Designing a minibinder against MJ1027

A methionine stands out from a helix of MJ1027, an uncharacterized protein from Methanocaldococcus jannaschii, with phenylalanines beside it and charged residues around the rim. Our 94-residue minibinder lays two helices across this site. Every structure and outcome here is a computed prediction, untested by experiment.

Target sequence: MLFMKYEGEIAIGPVHPTMLEPHRLRLFIEDEIIKEAELVIGVNYRGIELIMEGLPPEKISILSEKICGICSHIHVWCNVTVTERGCDIEVPERAEYIRAIVEELERLHSHMLLFGHAFEVLGFETMAFRAFMIREPIMQILGEITGGRAQYSCPIIGGIRPRCNIKESKIPALLERLEKFEENLKKLLERTVNDPMIMSRIKDVGVLDKKTAKKLHALGPTARGSGIHSDMRKMGQVPVYDNFEFEEIVFDDGDVFSRLAVRFYECFESVKIIRQGLKDLPNLDKRIYNPNYELKEFKPIDVYNEAQRGQVYYSYGLDENGRVRQVKIRTPTATNLACMEAILPGHHVSDAELIIASCDPCFTCTDRMIVVKENKI

Starting binder: STIKITVRVETNGKTTRFTYEGKHPHELMELLERLDELMYKYGAEKLTVTVETDSPFLVEMFANQFEWILRMYGFKEVRITYEGNKLTIRAEKE

Computed backbone of the complex, before any changes:
């Protein structure tokens, strides 16, 4: 018995027996060191594209919301935008502001969820509890604005649902709650960077260098942690963001620390965007919906937006009967999983869950991850 | 696995009670979601949170965070009491 070789499998992404099969990452391990990582791609995203073919665009919104329970708003926003641009539908400015405010609240709660899971994986339970409790006020705000914590359904073709309109009288309280969140976030960051035991587990670990990140087309905070400037909000793809002053956060070292630090500082930028949006709302026209639109035939339109995990891409057209055709949906998960294949070899198996978490896969399955031990033949 | 959180919500003479006794911190989110749903649907005249843990750091953290969360629900009177490893937070609307 000279050494042991193992194979492990980690399920990544939501599991829906009828719609989605999660991506899997297989680890080949020798003497507790990862030798190879292999991405086993789930085919379910192509399945969802096929199910969407021939449906009315309103039904695409419902299906796209169910793709991801954590990032449902960005999917609905992308979907309505394809139809709005293809049909030349004017969207009221107030509606676009609220779409952005809700998306940045979604970015906040998603990043806080990641911090909680990362601390939990590392065994820093007190820090995990802090992250989840600090996150809760953001969930309360989302519930108050949209009526839901898990599925917001805020964007509709031509605007937002009336329920999601933010009353001017609520803005002072929202700003105060946001300020308190920001204070707690700052304390969490300070506790993280000033704890040598935490820092020893995340600094210089799981390095994705810039060249490899570019070659593998890394997206979102994963790419920005490796020195890559790539944010659809800054690249003119989401016009409403031109109204807000915020910075693209980029770190160069490409380690777990850098990927987490990007997300920490992005939370502060999201707070800035939400604050500016809330302060501007009283000065905007009160319309939140365009009732005077008509669906018409159009050739496929490409729409990009920046989810908390990175670039989301939607493309489809409408046929002469108002039915959706040539559906293409791309999320950053598959690309960022390929980055995990490149990062993991050479690391101790005990670092695998942390490295994976720092690339922000879907978390619904992370507490059920399995390392399957098998000798490599 | 030394933490138990019990929430008791009193609305119009009815008491709803639920408990987190989890092994993993992320499971606490289920309790928080249930609390928020109850408060959104019905509100409450009284709310009591009891936290039992042998960690003094968790006791302090939960005291601070639950007090803030309860005040956001509009409770004017929020009292925190300690008895050994047990933290009790009582909130009442005037």
């Amino acid at each position: 018995m000279l050494f042991m070789k193992y194979e492990g499998e980690i399920a990544i992404g939501p599991v829906h027996p009828t719609m989605l099969e999660p991506h899997r990452l297989r680890l080949f391990i020798e003497d507790e060191i990862i030798k190879e990582a292999e991405l086993v791609i789930g085919v379910n995203y192509r399945g969802i594209e096929l199910i969407m073919e021939g449906l009315p665009p309103e039904k695409i919104s419902i299906l796209s919301e169910k793709i991801c329970g954590i990032c449902s708003h960005i999917h609905v926003w992308c979907n309505v935008t394809v139809t709005e641009r293809g049909c030349d539908i004017e969207v009221p400015e107030r509606a676009e502001y609220i779409r952005a405010i809700v998306e940045e609240l979604e970015r906040l709660h998603s990043h806080m969820l990641l911090f909680g899971h990362a601390f939990e994986v590392l065994g820093f339970e007190t820090m995990a509890f802090r992250a989840f409790m600090i996150r809760e006020p953001i969930m309360q705000i989302l519930g108050e604005i949209t009526g839901g914590r898990a599925q917001y359904s805020c964007p509709i073709i031509g605007g937002i649902r009336p329920r999601c309109n933010i009353k001017e009288s609520k803005i002072p309280a929202l700003l105060e709650r946001l300020e308190k969140f920001e204070e707690n976030l700052k304390k969490l960051l300070e506790r993280t960077v000033n704890d040598p035991m935490i820092m020893s587990r995340i600094k210089d670990v799981g390095v994705l260098d810039k060249k490899t990140a570019k070659k593998l087309h890394a997206l979102g905070p994963t790419a920005r942690g490796s020195g890559i400037h790539s944010d659809m909000r800054k690249m003119g793809q989401v016009p409403v963001y031109d109204n807000f002053e915020f910075e693209e956060i980029v770190f160069d070292d490409g380690d777990v620390f850098s990927r987490l630090a990007v997300r920490f500082y992005e939370c502060f930028e999201s707070v800035k965007i939400i604050r500016q949006g809330l302060k501007d709302l009283p000065n905007l026209d009160k319309r939140i919906y365009n009732p005077n639109y008509e669906l018409k035939e159009f050739k496929p339109i490409d729409v990009y937006n920046e989810a908390q995990r990175g670039q989301v891409y939607y493309s489809y057209g409408l046929d002469e009967n108002g039915r959706v055709r040539q559906v293409k949906i791309r999320t950053p998960t598959a690309t960022n999983l390929a980055c995990m294949e490149a990062i993991l070899p050479g690391h101790h198996v005990s670092d695998a869950e942390l490295i994976i978490a720092s690339c922000d896969p879907c978390f619904t399955c992370t507490d059920r991850m399995i390392v399957v031990k098998e000798n490599k033949i | 696995s030394t933490i138990k959180i019990t929430v008791r919500v009193e609305t119009n003479g009815k008491t709803t009670r639920f408990t987190y006794e989890g092994k993993h911190p992320h499971e606490l989110m289920e309790l928080l979601e249930r609390l928020d749903e109850l408060m959104y649907k019905y509100g409450a005249e009284k709310l009591t949170v009891t936290v039992e843990t042998d960690s003094p750091f968790l006791v302090e953290m939960f005291a601070n965070q639950f007090e803030w969360i309860l005040r956001m629900y509009g409770f004017k009177e929020v009292r925190i009491t300690y008895e050994g490893n047990k933290l009790t937070i009582r909130a009442e609307k005037e």

That methionine is the target's Met133, and its aromatic neighbours are Phe129 and Phe132. Each variant is made from, and compared with, the best design so far, which we call the reference. Edits are always to the binder.

1. Met29, on the binder's first helix, rests against the target's Leu113 and Phe132. Is binding gained or reduced with Met29 to Val? Result: probably reduced, by prediction, so the starting design remains the reference. Valine keeps Phe132 but trades Leu113 for the target's Ala11 and Ile12. The shorter side chain may fill this spot less well in this setting.

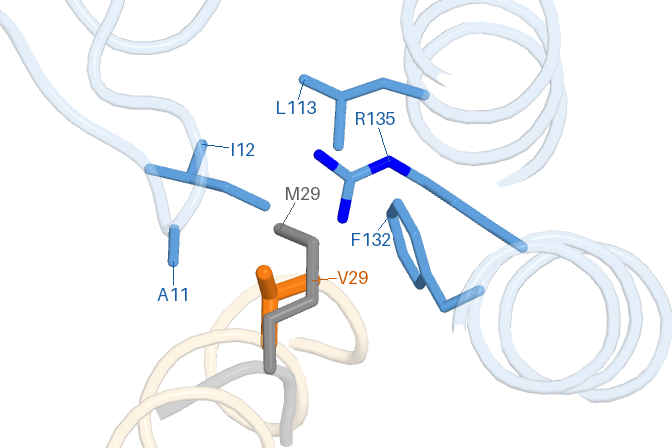
Met29 to Val, with the old side chain gray, the new one orange, and target residues including Ala11, Ile12, Leu113 and Phe132 blue. Here and below, any dashes link polar atoms that lie close in one sampled model; some don't hold up in repeat predictions, and the text doesn't count them.

2. Glu33, on the same helix, just grazes the target's Arg149. True or false: Glu33 to Tyr changes binding very little? Result: false; predicted binding deteriorates sharply, and Glu33 stays. The binder has no reliable placement, so there are no new contacts to read. An acid near Arg149 may matter more than its light contact suggests, or the ring may be too bulky.

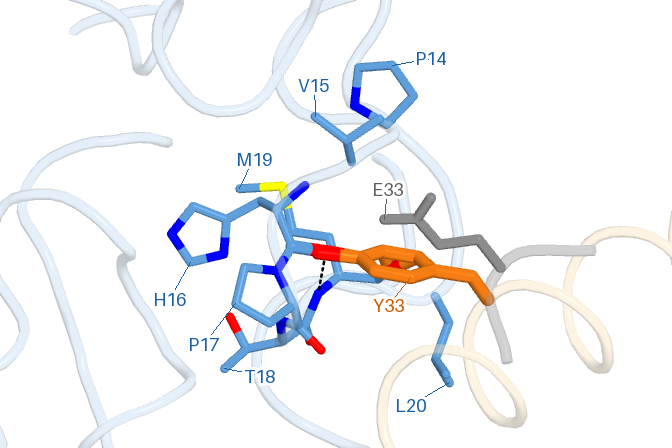
Glu33 to Tyr, with target residues Pro14 through Leu20.

3. Return to Met29 and its target partners, Leu113 and Phe132. In your assessment, does Met29 to Leu damage binding? Result: it doesn't; predicted binding improves greatly, and this becomes the reference. Leucine lies against Phe132, while a hydrogen bond to the target's Gln140 passes from the binder's Tyr73 to the backbone of its Ile69. These contacts hardly explain so large a gain. Leucine is less flexible than methionine and suits a helix better than valine, which may help.

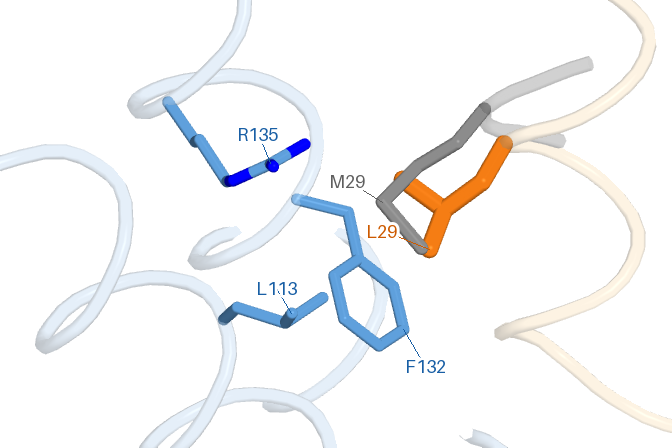
Met29 to Leu, with the target's Leu113, Phe132 and Arg135.

4. Tyr20, on the binder's second strand, leans on the target's Phe129. Does Tyr20 to Leu undermine what the reference already does well? Result: yes, severely in the prediction, and the edit is dropped. No dependable bound arrangement emerges. Leucine is hydrophobic too, but the tyrosine ring may be needed to reach Phe129 or to support the binder's own fold.

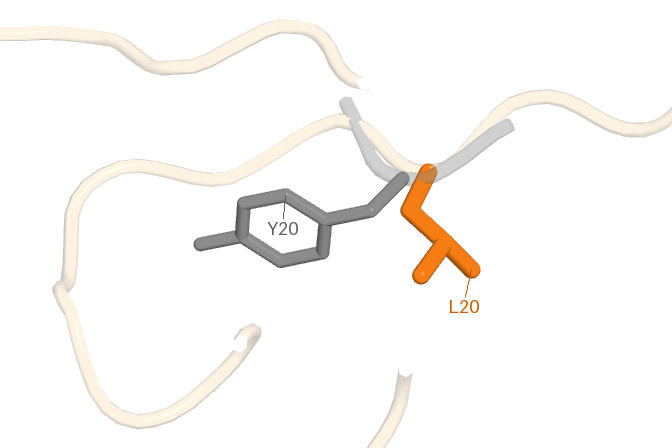
Tyr20 to Leu on the binder, in close-up.

5. Met72, on the second helix, touches the target's Pro137, Gln140 and Arg177. Would you regret ordering Met72 to Lys? Result: probably; computed binding is far worse, and the reference stands. The binder's position becomes uncertain. A plausible cause is that lysine brings a positive charge to a spot beside the positive Arg177.

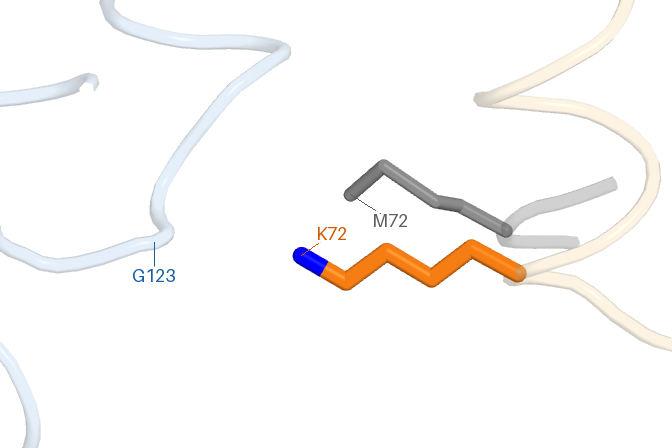
Met72 to Lys, with the target's Gly123.

6. Take the same Met72, against the target's Pro137, Gln140 and Arg177. Could Met72 to Gln weaken the interaction? Result: unlikely; it is predicted to strengthen it, and the edit is carried forward. Glutamine gives up Pro137, keeps the other partners and hydrogen-bonds to Arg177. Its neutral amide can accept a hydrogen bond from arginine, which neither methionine nor lysine does well, and this likely accounts for the preference.

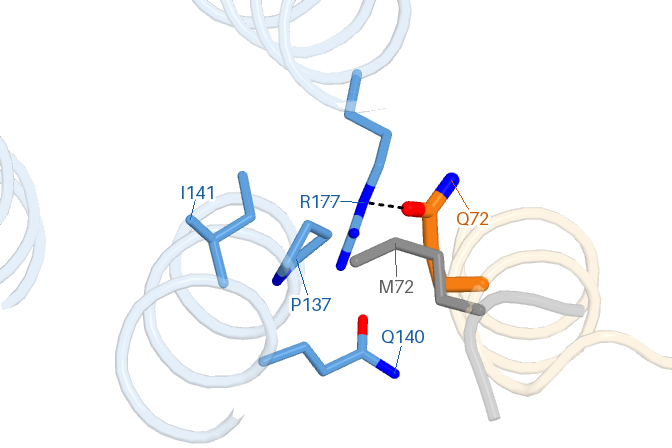
Met72 to Gln, with the target's Pro137, Gln140, Ile141 and Arg177.

7. On the first helix, His26 hydrogen-bonds to the target's Glu120 and touches its Phe132, while Leu32 covers the target's Met133 and Glu136. Is binding gained or reduced with His26 to Lys plus Leu32 to Tyr? Result: greatly reduced, as modelled, and neither edit is kept. The complex is too uncertain for its contacts to be trusted. Tyrosine may crowd Met133, or lysine may replace histidine poorly; the pair does not tell us which.

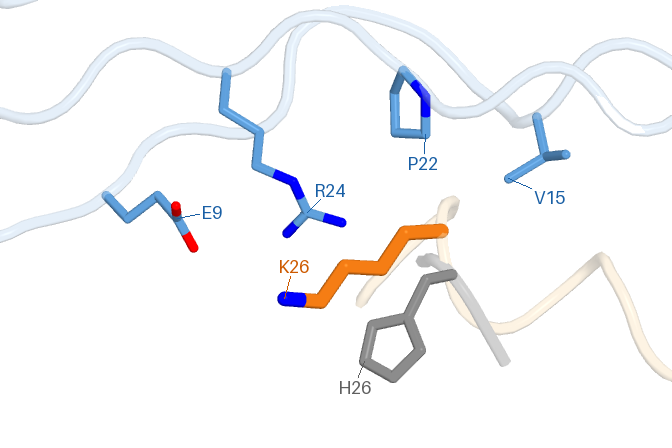
His26 to Lys, with the target's Glu9, Val15, Pro22 and Arg24.

8. The reference still has His26 at the target's Glu120 and Leu32 over the target's Met133. True or false: His26 to Ile with Leu32 to Asn makes little difference? Result: false; expected binding falls steeply, so both are discarded. No convincing placement is found. Isoleucine's side chain cannot hydrogen-bond to Glu120, and asparagine is a polar cover for a greasy methionine, so either could be responsible.

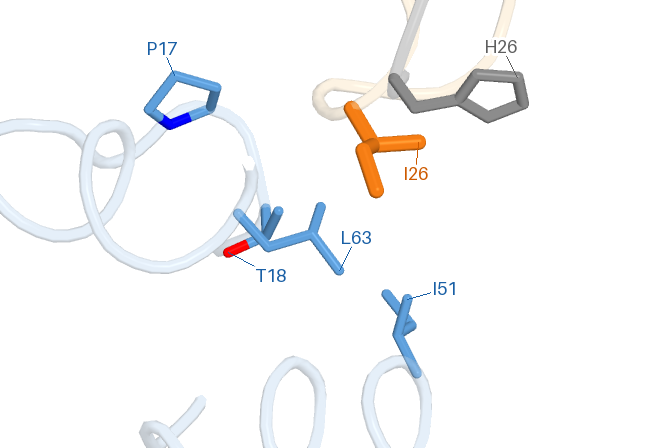
His26 to Ile, with the target's Pro17, Thr18, Ile51 and Leu63.

9. Gln65, on the second helix, sits against the target's Met133, while His26 holds the target's Glu120. Do you judge that His26 to Phe and Gln65 to Phe damage binding? Result: they do; predicted binding suffers badly, and the reference is unchanged. Phe26 meets the target's Leu113 and Phe132 but keeps only the backbone hydrogen bond to Glu120. Phe65 touches the target's Met133 and Glu136, while the binder's Leu28 and Leu32 both lose Met133. The added rings may cost more in existing contacts than they supply.

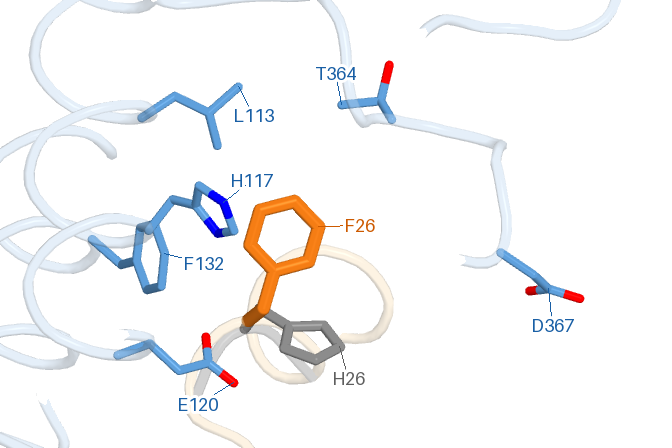
His26 to Phe, with target residues including Leu113, Glu120 and Phe132.

10. Gly22 lies in a binder loop with no steady target contact, a little before His26 and its bonds to the target's Glu120. Do Gly22 to Phe and His26 to Arg undermine the reference? Result: no, they are predicted to build on it, and both join the reference. Phe22 reaches the target's Phe129, and Arg26 forms a salt bridge with Glu120 while keeping the backbone hydrogen bond. The gain may come from the aromatic contact, the charge pair or both.

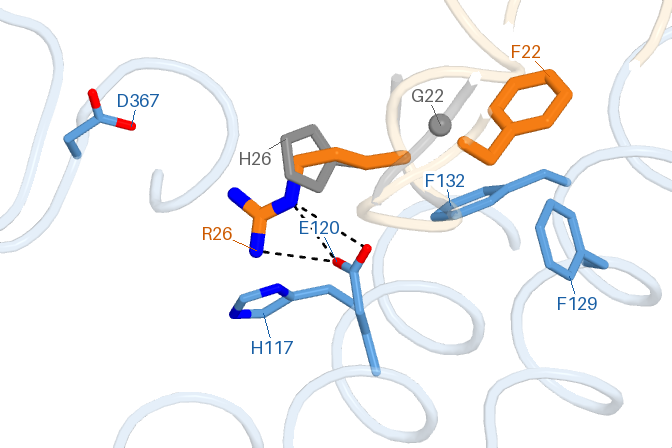
Gly22 to Phe and His26 to Arg, with target residues including Glu120, Phe129 and Phe132.

11. His24, in that loop, brushes the target's Glu120, and Leu28, on the first helix, nestles against the target's Phe129 and Met133. Would you regret ordering His24 to Arg with Leu28 to Arg? Result: probably; modelled binding is much worse, and we keep neither. The binder cannot be placed with confidence. Burying a charge at position 28 is the natural suspect, though that edit is not tested alone.

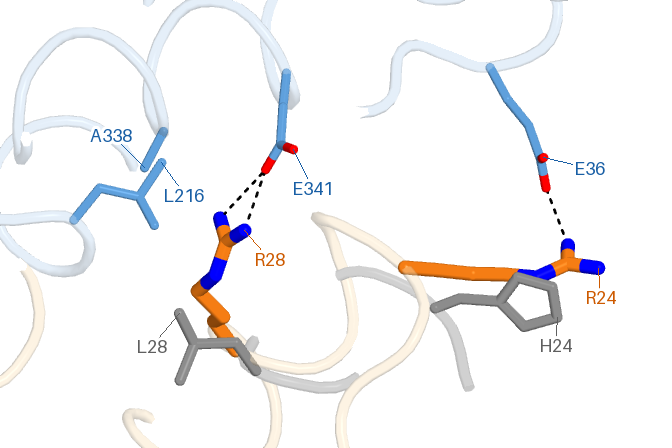
His24 to Arg and Leu28 to Arg, with the target's Glu36, Leu216, Ala338 and Glu341.

12. On the second helix, Asn64 makes no lasting target contact, and Gln65 touches the target's Met133. Could Asn64 to Asp with Gln65 to Thr weaken the interaction? Result: unlikely; it is expected to stay similar, and the reference is retained. Asp64 finds no steady partner either, and Thr65 still meets Met133. Contacts shift elsewhere, but position 65 seems to tolerate a smaller side chain.

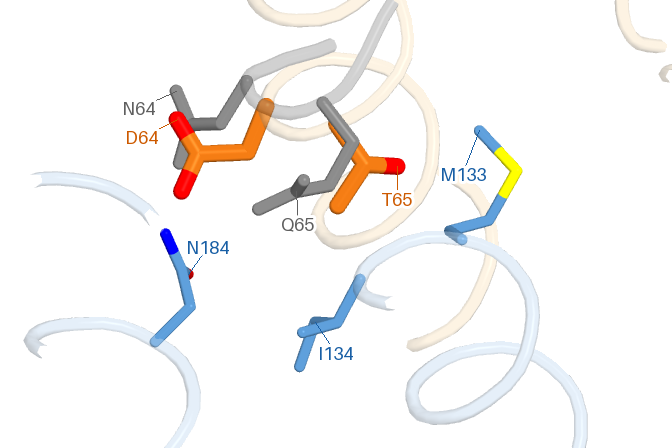
Asn64 to Asp and Gln65 to Thr, with the target's Met133, Ile134 and Asn184.

13. Phe57, also on the second helix, only skims the target's Thr126 and Arg130, and Asn64 remains unpartnered. Is binding gained or reduced with Phe57 to Glu plus Asn64 to Glu? Result: gained, by prediction, and both are carried forward. Glu57 settles against Thr126 and forms salt bridges with the target's Arg130 and Arg191. Glu64 pairs with the target's Lys180, perhaps because it reaches farther than aspartate. Matching this positive rim likely helps, though neither edit can claim the credit alone.

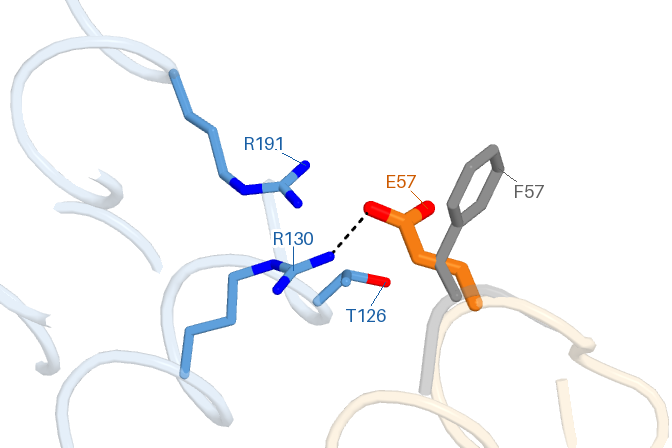
Phe57 to Glu, with the target's Thr126, Arg130 and Arg191.

14. Leu29 now touches the target's Leu113 and Phe132, and Trp68, on the second helix, spans the target's Pro137, Arg177 and Lys180. True or false: Leu29 to Val with Trp68 to Tyr changes binding very little? Result: true, as computed, so the reference stays. Val29 meets the target's Phe132 and Cys365, and Tyr68 keeps Pro137 and Lys180. Given valine's earlier showing, tyrosine may compensate, or the intervening edits may make position 29 less sensitive; the contacts do not settle it.

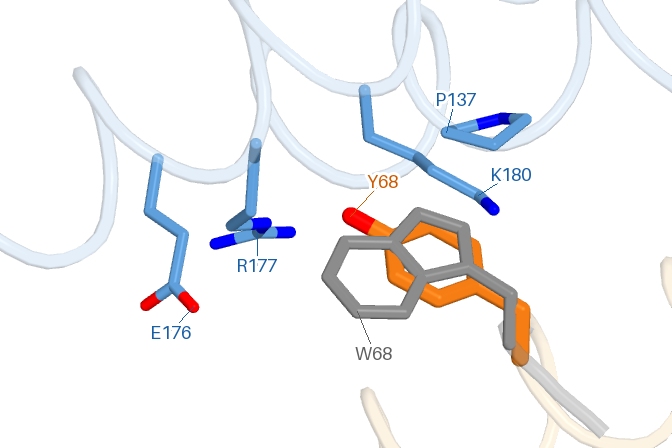
Trp68 to Tyr, with the target's Pro137, Glu176, Arg177 and Lys180.

15. Tyr73, on the second helix, has only glancing contact with the target's Glu136 and Gln140. Would you say Tyr73 to Thr damages binding? Result: it does; predicted binding suffers, and tyrosine stays. Threonine scarcely reaches Gln140. Farther off, the binder's Arg26 loses its salt bridge and its Glu57 loses close packing with the target's Thr126 and Arg130, so the ring may help set how the whole binder sits.

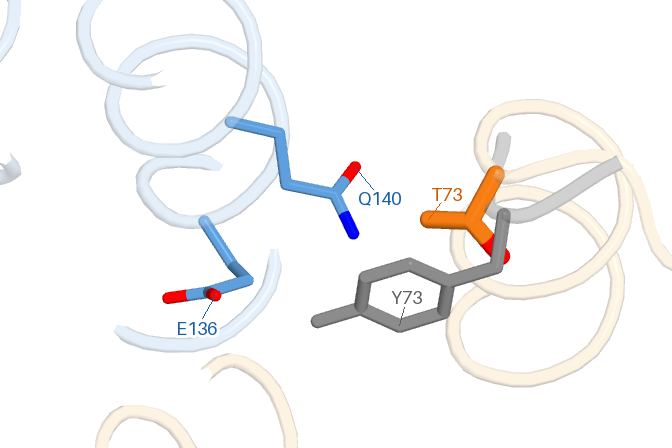
Tyr73 to Thr, with the target's Glu136 and Gln140.

The best design overall is variant 13, predicted to bind far better than the start. It carries Gly22 to Phe, His26 to Arg, Met29 to Leu, Phe57 to Glu, Asn64 to Glu and Met72 to Gln.

Final binder: STIKITVRVETNGKTTRFTYEFKHPRELLELLERLDELMYKYGAEKLTVTVETDSPELVEMFAEQFEWILRQYGFKEVRITYEGNKLTIRAEKE

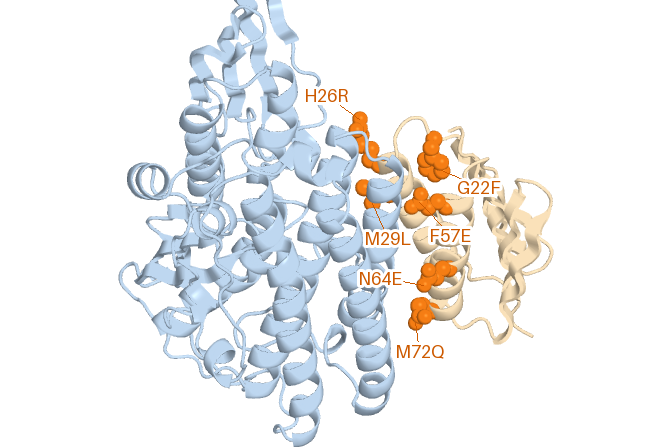
The whole final complex, with the target pale blue, the binder pale orange and the side chains that differ from the start as orange spheres.

So what does this target want? At the centre, the predictions favor hydrophobic cover for its Phe129, Phe132 and Met133. The binder supplies this through Pro25, Leu28, Leu29 and Leu32 on one helix and Leu58, Met61, Phe62, Phe66 and Ile69 on the other, with aromatic rings at 20 and 22 nearby. Around the rim, they favor complementary partners: arginine at 26 for the target's Glu120, acids at 33 and 36 near its Arg149, glutamates at 57 and 64 for its Arg130, Arg191 and Lys180, and a neutral amide at 72 for its Arg177. An aromatic ring at 68 covers the target's Pro137.

The predictions disfavor lysine at 72, tyrosine at 33, and shrinking Tyr20 to Leu or Tyr73 to Thr. With less certainty, because those edits come in pairs, they also argue against a charge at 28, a bulky or polar replacement at 32, and a large ring at 65, all binder positions that face the target's Met133.